# Side-chain replacements in a nanobody against an archaeal metallo-beta-lactamase domain protein

The target was a metallo-beta-lactamase domain-containing protein from unclassified Euryarchaeota.

Target sequence: MNGIIILKSSVEWSAGGITLSVTHSPGHAPGHCTFHGHGVYHAGDLLFTAASGRVDLPGSDPTAQWWSVLFARGILRDLPQDWRLIPGHRYDWIDGSTPDWVSVAEALAHNYALNARELEVFKNLPFQRFDDDIAA

Starting nanobody, numbered sequentially along the chain: EVKLVESGGGLVQPGGSLRLSCAASGSSEPLIKMGWYRQTPGKQRDLVADISKDGSTKYGDSVKGRFTISRDNTKNTVYLQMNSLKPEDTAVYYCYGMRDRYSIYWGQGTQVTVSS

Predicted starting complex, target first:
């Protein structure tokens, strides 16, 4: 373990007989977390079914979002592939439907953010480009 | 269901021109943004150009001044005029469109090859 620089870690949280792993996942917002356990991955605004939440708001950090997505990819690869990834907001899937969730396997195969291999690729994804939201 | 159909790719000599077209179907409203990304082997897709519903344009640095994007909202169609083509423009060109900020649709891609 390389000290604070690599200290994205999951911690367990338990209530009412349910145990979830909680991961700090800054980028969209500094306090953003994901939660997973019991067949689900609650992605919040880190990941939608095919996309990743905006990072152009006050307090957002595009580089942090990218590292949080990379960390999430590692988690998702190790989960049972039939678990459900549940986004914080419903947007279109790659086939034009608007599902409440996709499987972990589907997200790993098709989510554009999970499949970006470099920070610059991530930043140039259509949903992370903010030209229409920024005055000239 | 939004569908995008591209046309206009092909083989061309350096210095030549091509015009790509992409028609969107399955949306009653014009898409908020349409454009092209391109992909060379071993690399991920890069922005070529896009144009929003209101006509605002953005171009990748390597194509500024040589490529022109336009759209016809009544046909829900986007066009890319590619002039002064260079071998490094060789790629698969993918039309894309956005119904909203996070809902992205892609065409199947059209090959553009610039070779003497």

All structures and effects on binding described here were computed from predicted complexes rather than measured.

## 1. Y102M/S103N

In the binder's CDR3, Tyr102 lay against target Phe48, Ala51, Gly53, Tyr91 and Phe127 and hydrogen-bonded to the Arg54 backbone, while Ser103 bonded to target Asp92. The Y102M/S103N mutant was predicted to bind far worse. It had no reliable pose, so neither new contacts nor individual effects could be assigned.

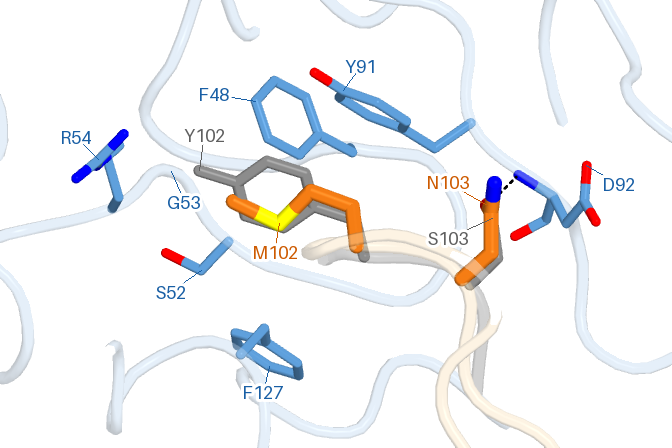
Y102M/S103N near target Phe48, Arg54, Tyr91, Asp92 and Phe127, with old side chains gray, new ones orange and target residues blue. In every panel, a dashed line is a polar contact in that particular model; some don't hold up in repeat predictions, and the text doesn't count them.

## 2. R101T

Arg101 of CDR3 formed a salt bridge with target Asp56, bonded to the Phe127 backbone and touched Phe130 and the like-charged Arg54. The R101T change was computed to be roughly neutral and was not retained. Threonine reached only target Ile134, while binder Met98 gained contact with Phe127. These gains and relief from repulsion may have offset the losses.

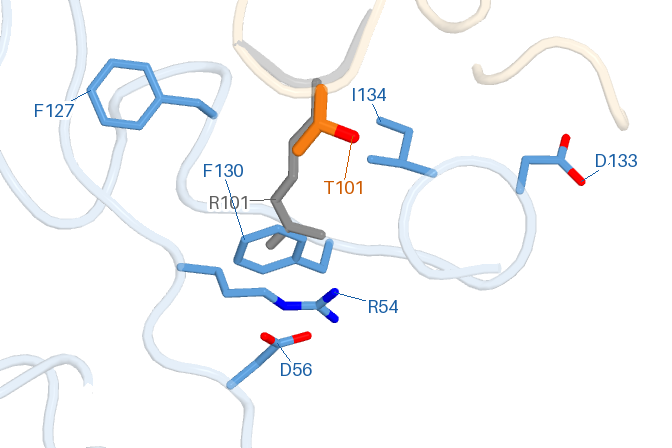
R101T with target Arg54, Asp56, Phe127, Phe130 and Ile134.

## 3. M98L

Met98 of CDR3 rested on target Pro126. The M98L substitution enhanced predicted affinity and entered the baseline. Leucine only grazed Pro126, so the contacts did not explain the gain.

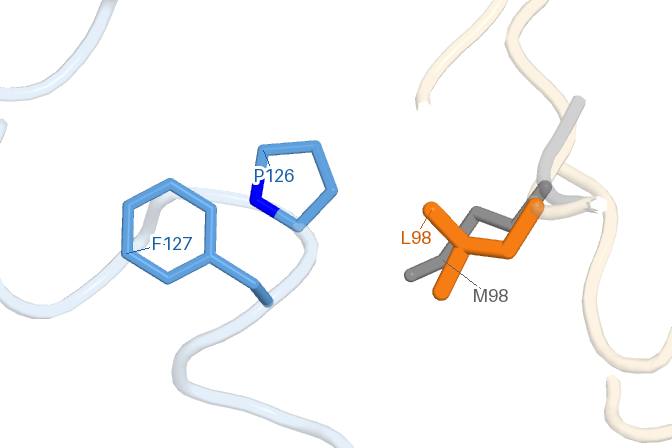
M98L beside target Pro126 and Phe127.

## 4. R101Y

In the new baseline, binder Arg101 touched target Arg54, Phe127 and Phe130, retaining its Asp56 salt bridge and Phe127 backbone bond. With R101Y, the binder was predicted to hold the target less firmly. Tyrosine met both phenylalanines and bonded to the Arg129 backbone, but apparently could not make up for the lost charge pairing in this background.

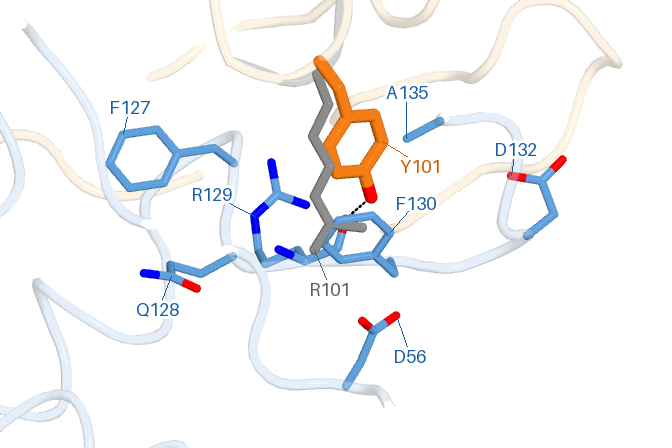
R101Y with target Asp56, Phe127, Arg129 and Phe130.

## 5. Y102L

This replacement altered only binder Tyr102, which joined nonpolar contacts around target Phe48 to a bond with the Arg54 backbone. Y102L greatly reduced modelled binding. Leucine still touched Phe48, Tyr91 and Phe127, but lost Ala51, Gly53 and the hydrogen bond, and the salt bridge from binder Arg101 to Asp56 disappeared. Hydrophobicity alone seemed insufficient here.

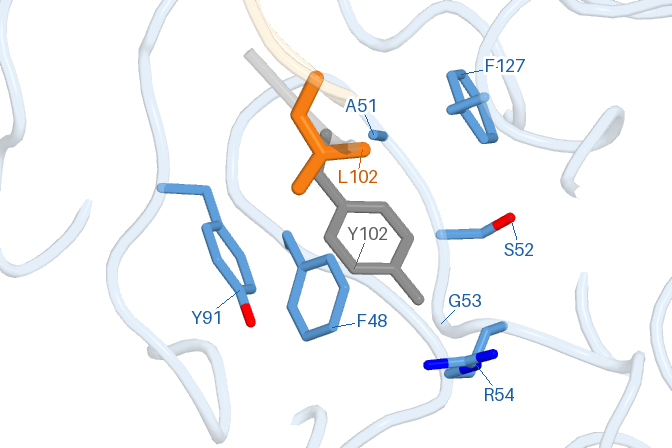
Y102L among target Phe48, Ala51, Gly53, Arg54, Tyr91 and Phe127.

## 6. D50L/Y102M

Asp50 of CDR2 formed a salt bridge with target Arg129, and binder Tyr102 occupied its site beside Phe48. Modelled in complex, D50L/Y102M appeared a much weaker binder. Leu50 made no lasting contact, and Met102 kept most nonpolar contacts without the Arg54 backbone bond. The pose moved, and binder Arg99 and Arg101 lost their salt bridges. Either replacement could have contributed, since each removed a polar anchor.

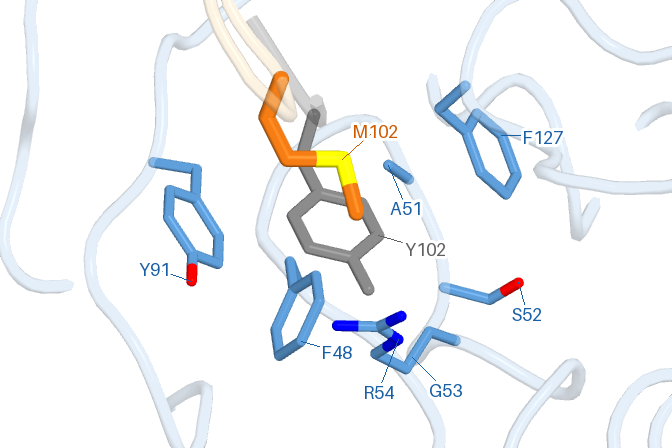
Y102M with target Phe48, Ala51, Arg54, Tyr91 and Phe127.

## 7. R101F

Phenylalanine replaced binder Arg101, the partner of target Asp56 and the Phe127 backbone. The R101F mutant was predicted to bind worse. Its ring touched only target Ile134, suggesting that an aromatic group alone did not reproduce the arginine's reach and polar bonds.

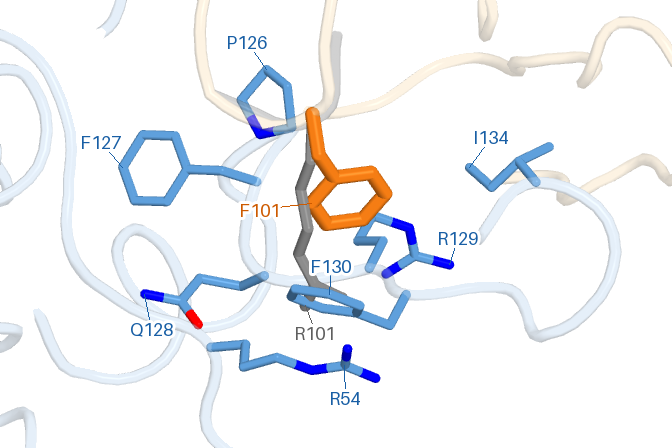
R101F near target Arg54, Phe127, Phe130 and Ile134.

## 8. R101V

Valine shortened binder Arg101, which had extended past target Phe127 and Phe130 to Asp56. The R101V change hurt computed binding. Valine merely brushed target Phe127 and Ala135, probably being too short to engage the site. The similarly sized threonine had been tolerated, but in the earlier Met98 background.

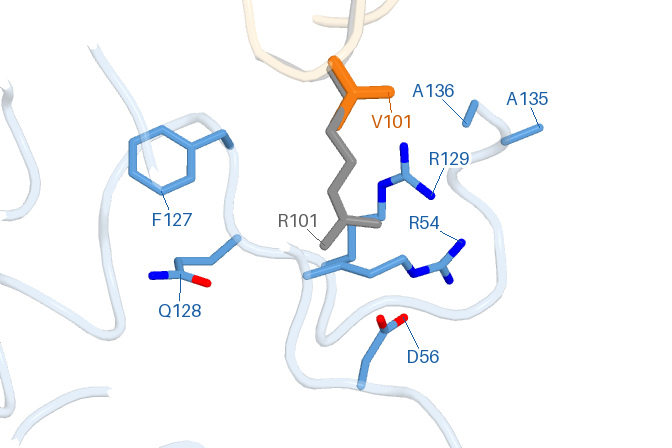
R101V with target Arg54, Asp56, Phe127 and Ala135.

## 9. R101L

Leucine offered a larger aliphatic replacement for binder Arg101 and its contacts with target Arg54, Asp56, Phe127 and Phe130. The R101L substitution reduced predicted affinity. Only a faint contact with Phe127 remained, consistent with the Leu98 baseline relying on arginine's length and charge.

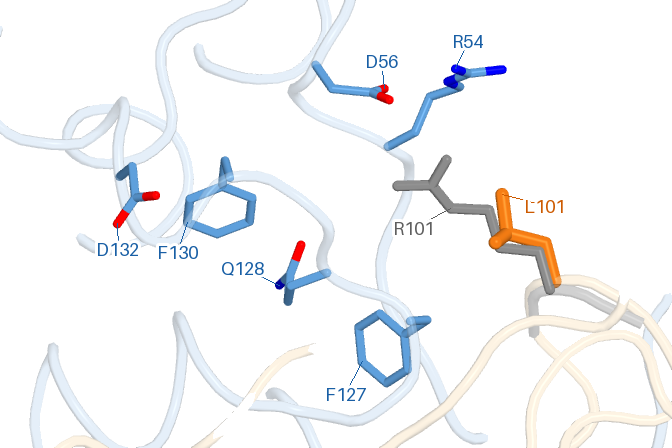
R101L near target Arg54, Asp56, Phe127 and Phe130.

## 10. L98F/Y102H

Binder Leu98 lightly touched target Pro126, while Tyr102 spanned Phe48, Tyr91, Phe127 and the Arg54 backbone. With L98F/Y102H, the binder held the target less firmly in the prediction. Phe98 reached Pro126, Phe127 and Phe130; His102 kept most tyrosine contacts and bonded to the Ser52 and Arg54 backbones. Framework Gln44, however, lost its backbone bonds to target Asn115 and Arg117. The decline was milder than with leucine or methionine at 102, perhaps because histidine preserved a polar ring, although the paired replacements could not be separated.

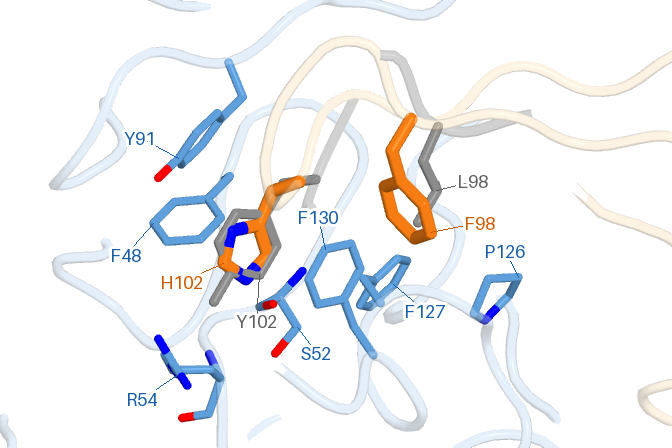
L98F/Y102H with target Phe48, Ser52, Arg54, Pro126, Phe127 and Phe130.

## 11. I104L

Ile104 of CDR3 sat against target Tyr112, Pro126 and Phe127. In this binder, I104L boosted predicted binding and was carried forward. Leucine kept the same partners, binder Lys58 gained a salt bridge to Asp131, and binder Tyr96 bonded to Arg129. The different branching may have suited this nonpolar patch better. Binder Gln44 again lost its backbone bonds, suggesting that they were dispensable.

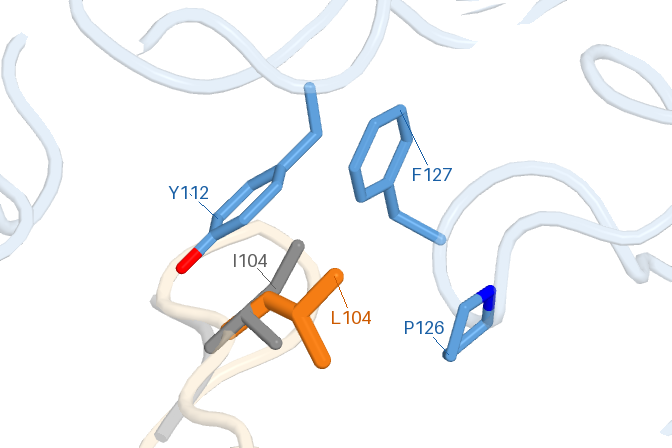
I104L against target Tyr112, Pro126 and Phe127.

## 12. L98Q

Binder Leu98 now rested on target Pro126. The modelled L98Q mutant seemed about as strong a binder, and the baseline was unchanged. Glutamine bonded to the Pro126 backbone and touched Phe130. The pose shifted, bringing CDR1 Ile32 and Lys33 onto the target but breaking the bonds just gained by Lys58 and Tyr96, so gains and losses plausibly cancelled.

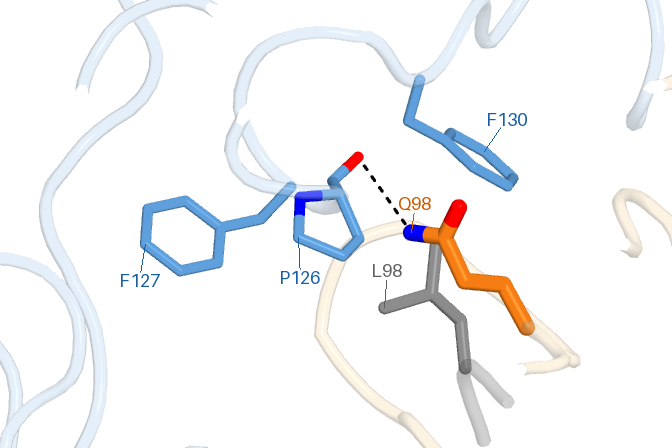
L98Q beside target Pro126, Phe127 and Phe130.

## 13. D100G

Asp100 of CDR3 touched target Tyr91 and lay near the like-charged Asp92. The D100G mutant was predicted to bind worse. Glycine made no persistent contact, and binder Tyr102, Ser103 and Tyr105 lost contacts with target Arg54 or Asp92, although Gln44 regained its backbone bonds. Added loop flexibility may have outweighed the removal of repulsion.

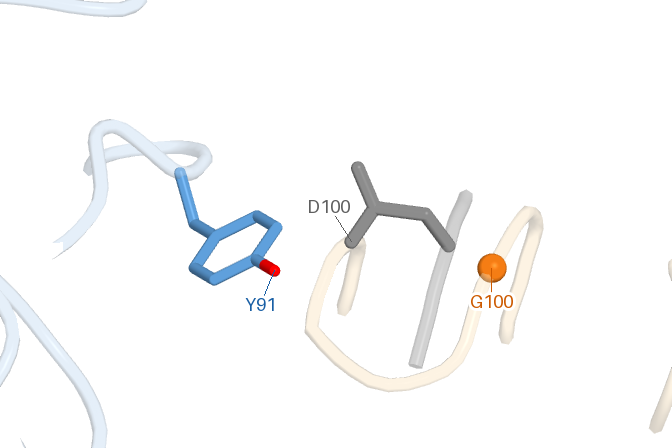
D100G beside target Tyr91.

## 14. K58Y/D100R

Lys58 of CDR2 paired with target Asp131, while binder Asp100 lay by Tyr91 and Asp92. The K58Y/D100R change helped computed binding and became the baseline. Tyr58 lay against target Arg129, and Arg100 only skimmed Phe130. In the shifted pose, binder Ile32 met Phe130 and Ala135 and Lys33 bonded to the Arg129 backbone, while binder Arg99 lost its Asp92 salt bridge. A ring against arginine and removal of an acid near Asp92 were both plausible benefits, but neither replacement was tested alone.

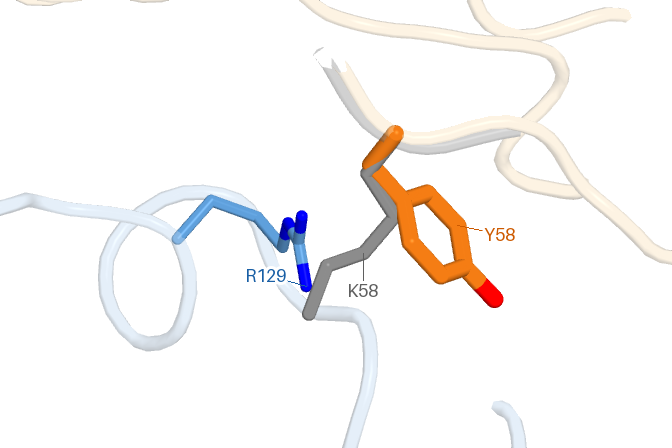
K58Y beside target Arg129, with the old binder superimposed on the new pose.

## 15. Y96W/L98Y

In CDR3, Tyr96 and Leu98 both contacted target Pro126, and Leu98 also reached Phe130. The Y96W/L98Y substitution sharply reduced predicted affinity. Trp96 stayed on Pro126, but Tyr98 kept only Phe130, and binder Ile32 lost its contacts. Despite new bonds from binder Lys33 and Ser52 to Asp131, the larger rings together may have crowded the surface around Pro126.

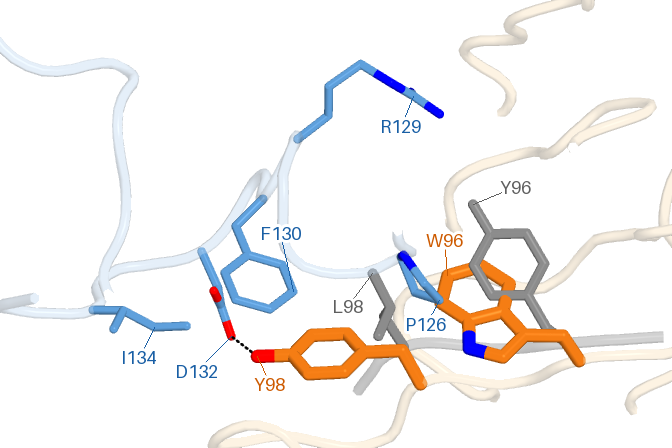
Y96W/L98Y near target Pro126, Arg129 and Phe130.

## 16. D50Q

Binder Asp50 still formed its salt bridge with target Arg129. With D50Q, the binder was expected to hold the target less firmly. Glutamine bonded to the Arg129 backbone instead, and binder Lys33 no longer lay against that arginine. As with the earlier leucine, loss of the negative charge was a likely cost.

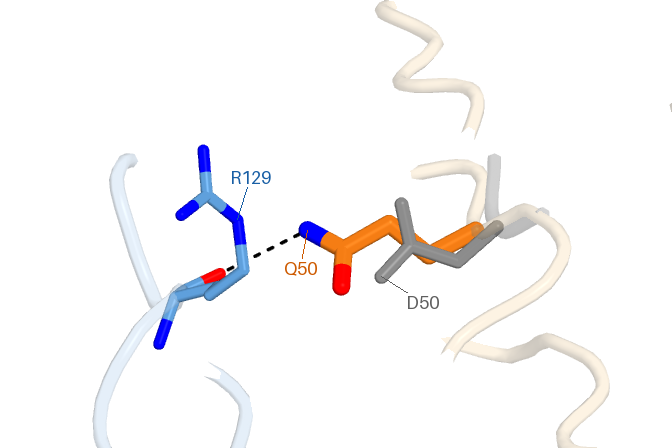
D50Q beside target Arg129.

## The final design and the target's preferences

The best design was mutant 14, carrying K58Y/M98L/D100R/I104L. Its interface was confidently modelled, and it was predicted to bind far better than the starting nanobody.

Final sequence: EVKLVESGGGLVQPGGSLRLSCAASGSSEPLIKMGWYRQTPGKQRDLVADISKDGSTYYGDSVKGRFTISRDNTKNTVYLQMNSLKPEDTAVYYCYGLRRRYSLYWGQGTQVTVSS

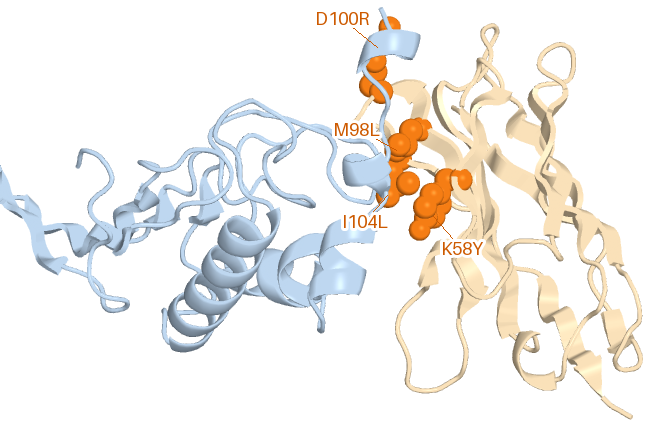
The final complex, with the target pale blue, the binder pale orange and side chains differing from the start as orange spheres.

The predictions favored tyrosine at binder position 102, where a polar aromatic ring could meet target Phe48, Tyr91 and Phe127 while bonding to the backbone around Arg54. Once Leu98 was present, they favored arginine at 101, which finally paired with target Asp56 and Asp132. Target Arg129 was best served by an acid at binder position 50, with Tyr58 alongside, although Tyr58 was supported only jointly with Arg100.

Around target Pro126, the predictions favored leucine at binder positions 98 and 104, with glutamine tolerated at 98. Framework Tyr37 and Trp106 also contacted this proline but were never varied. The replacements to avoid, on these predictions, were aliphatic residues at 102, hydrophobic or aromatic residues at 101, glycine at 100, neutral residues at 50, and larger rings at 96 and 98 together.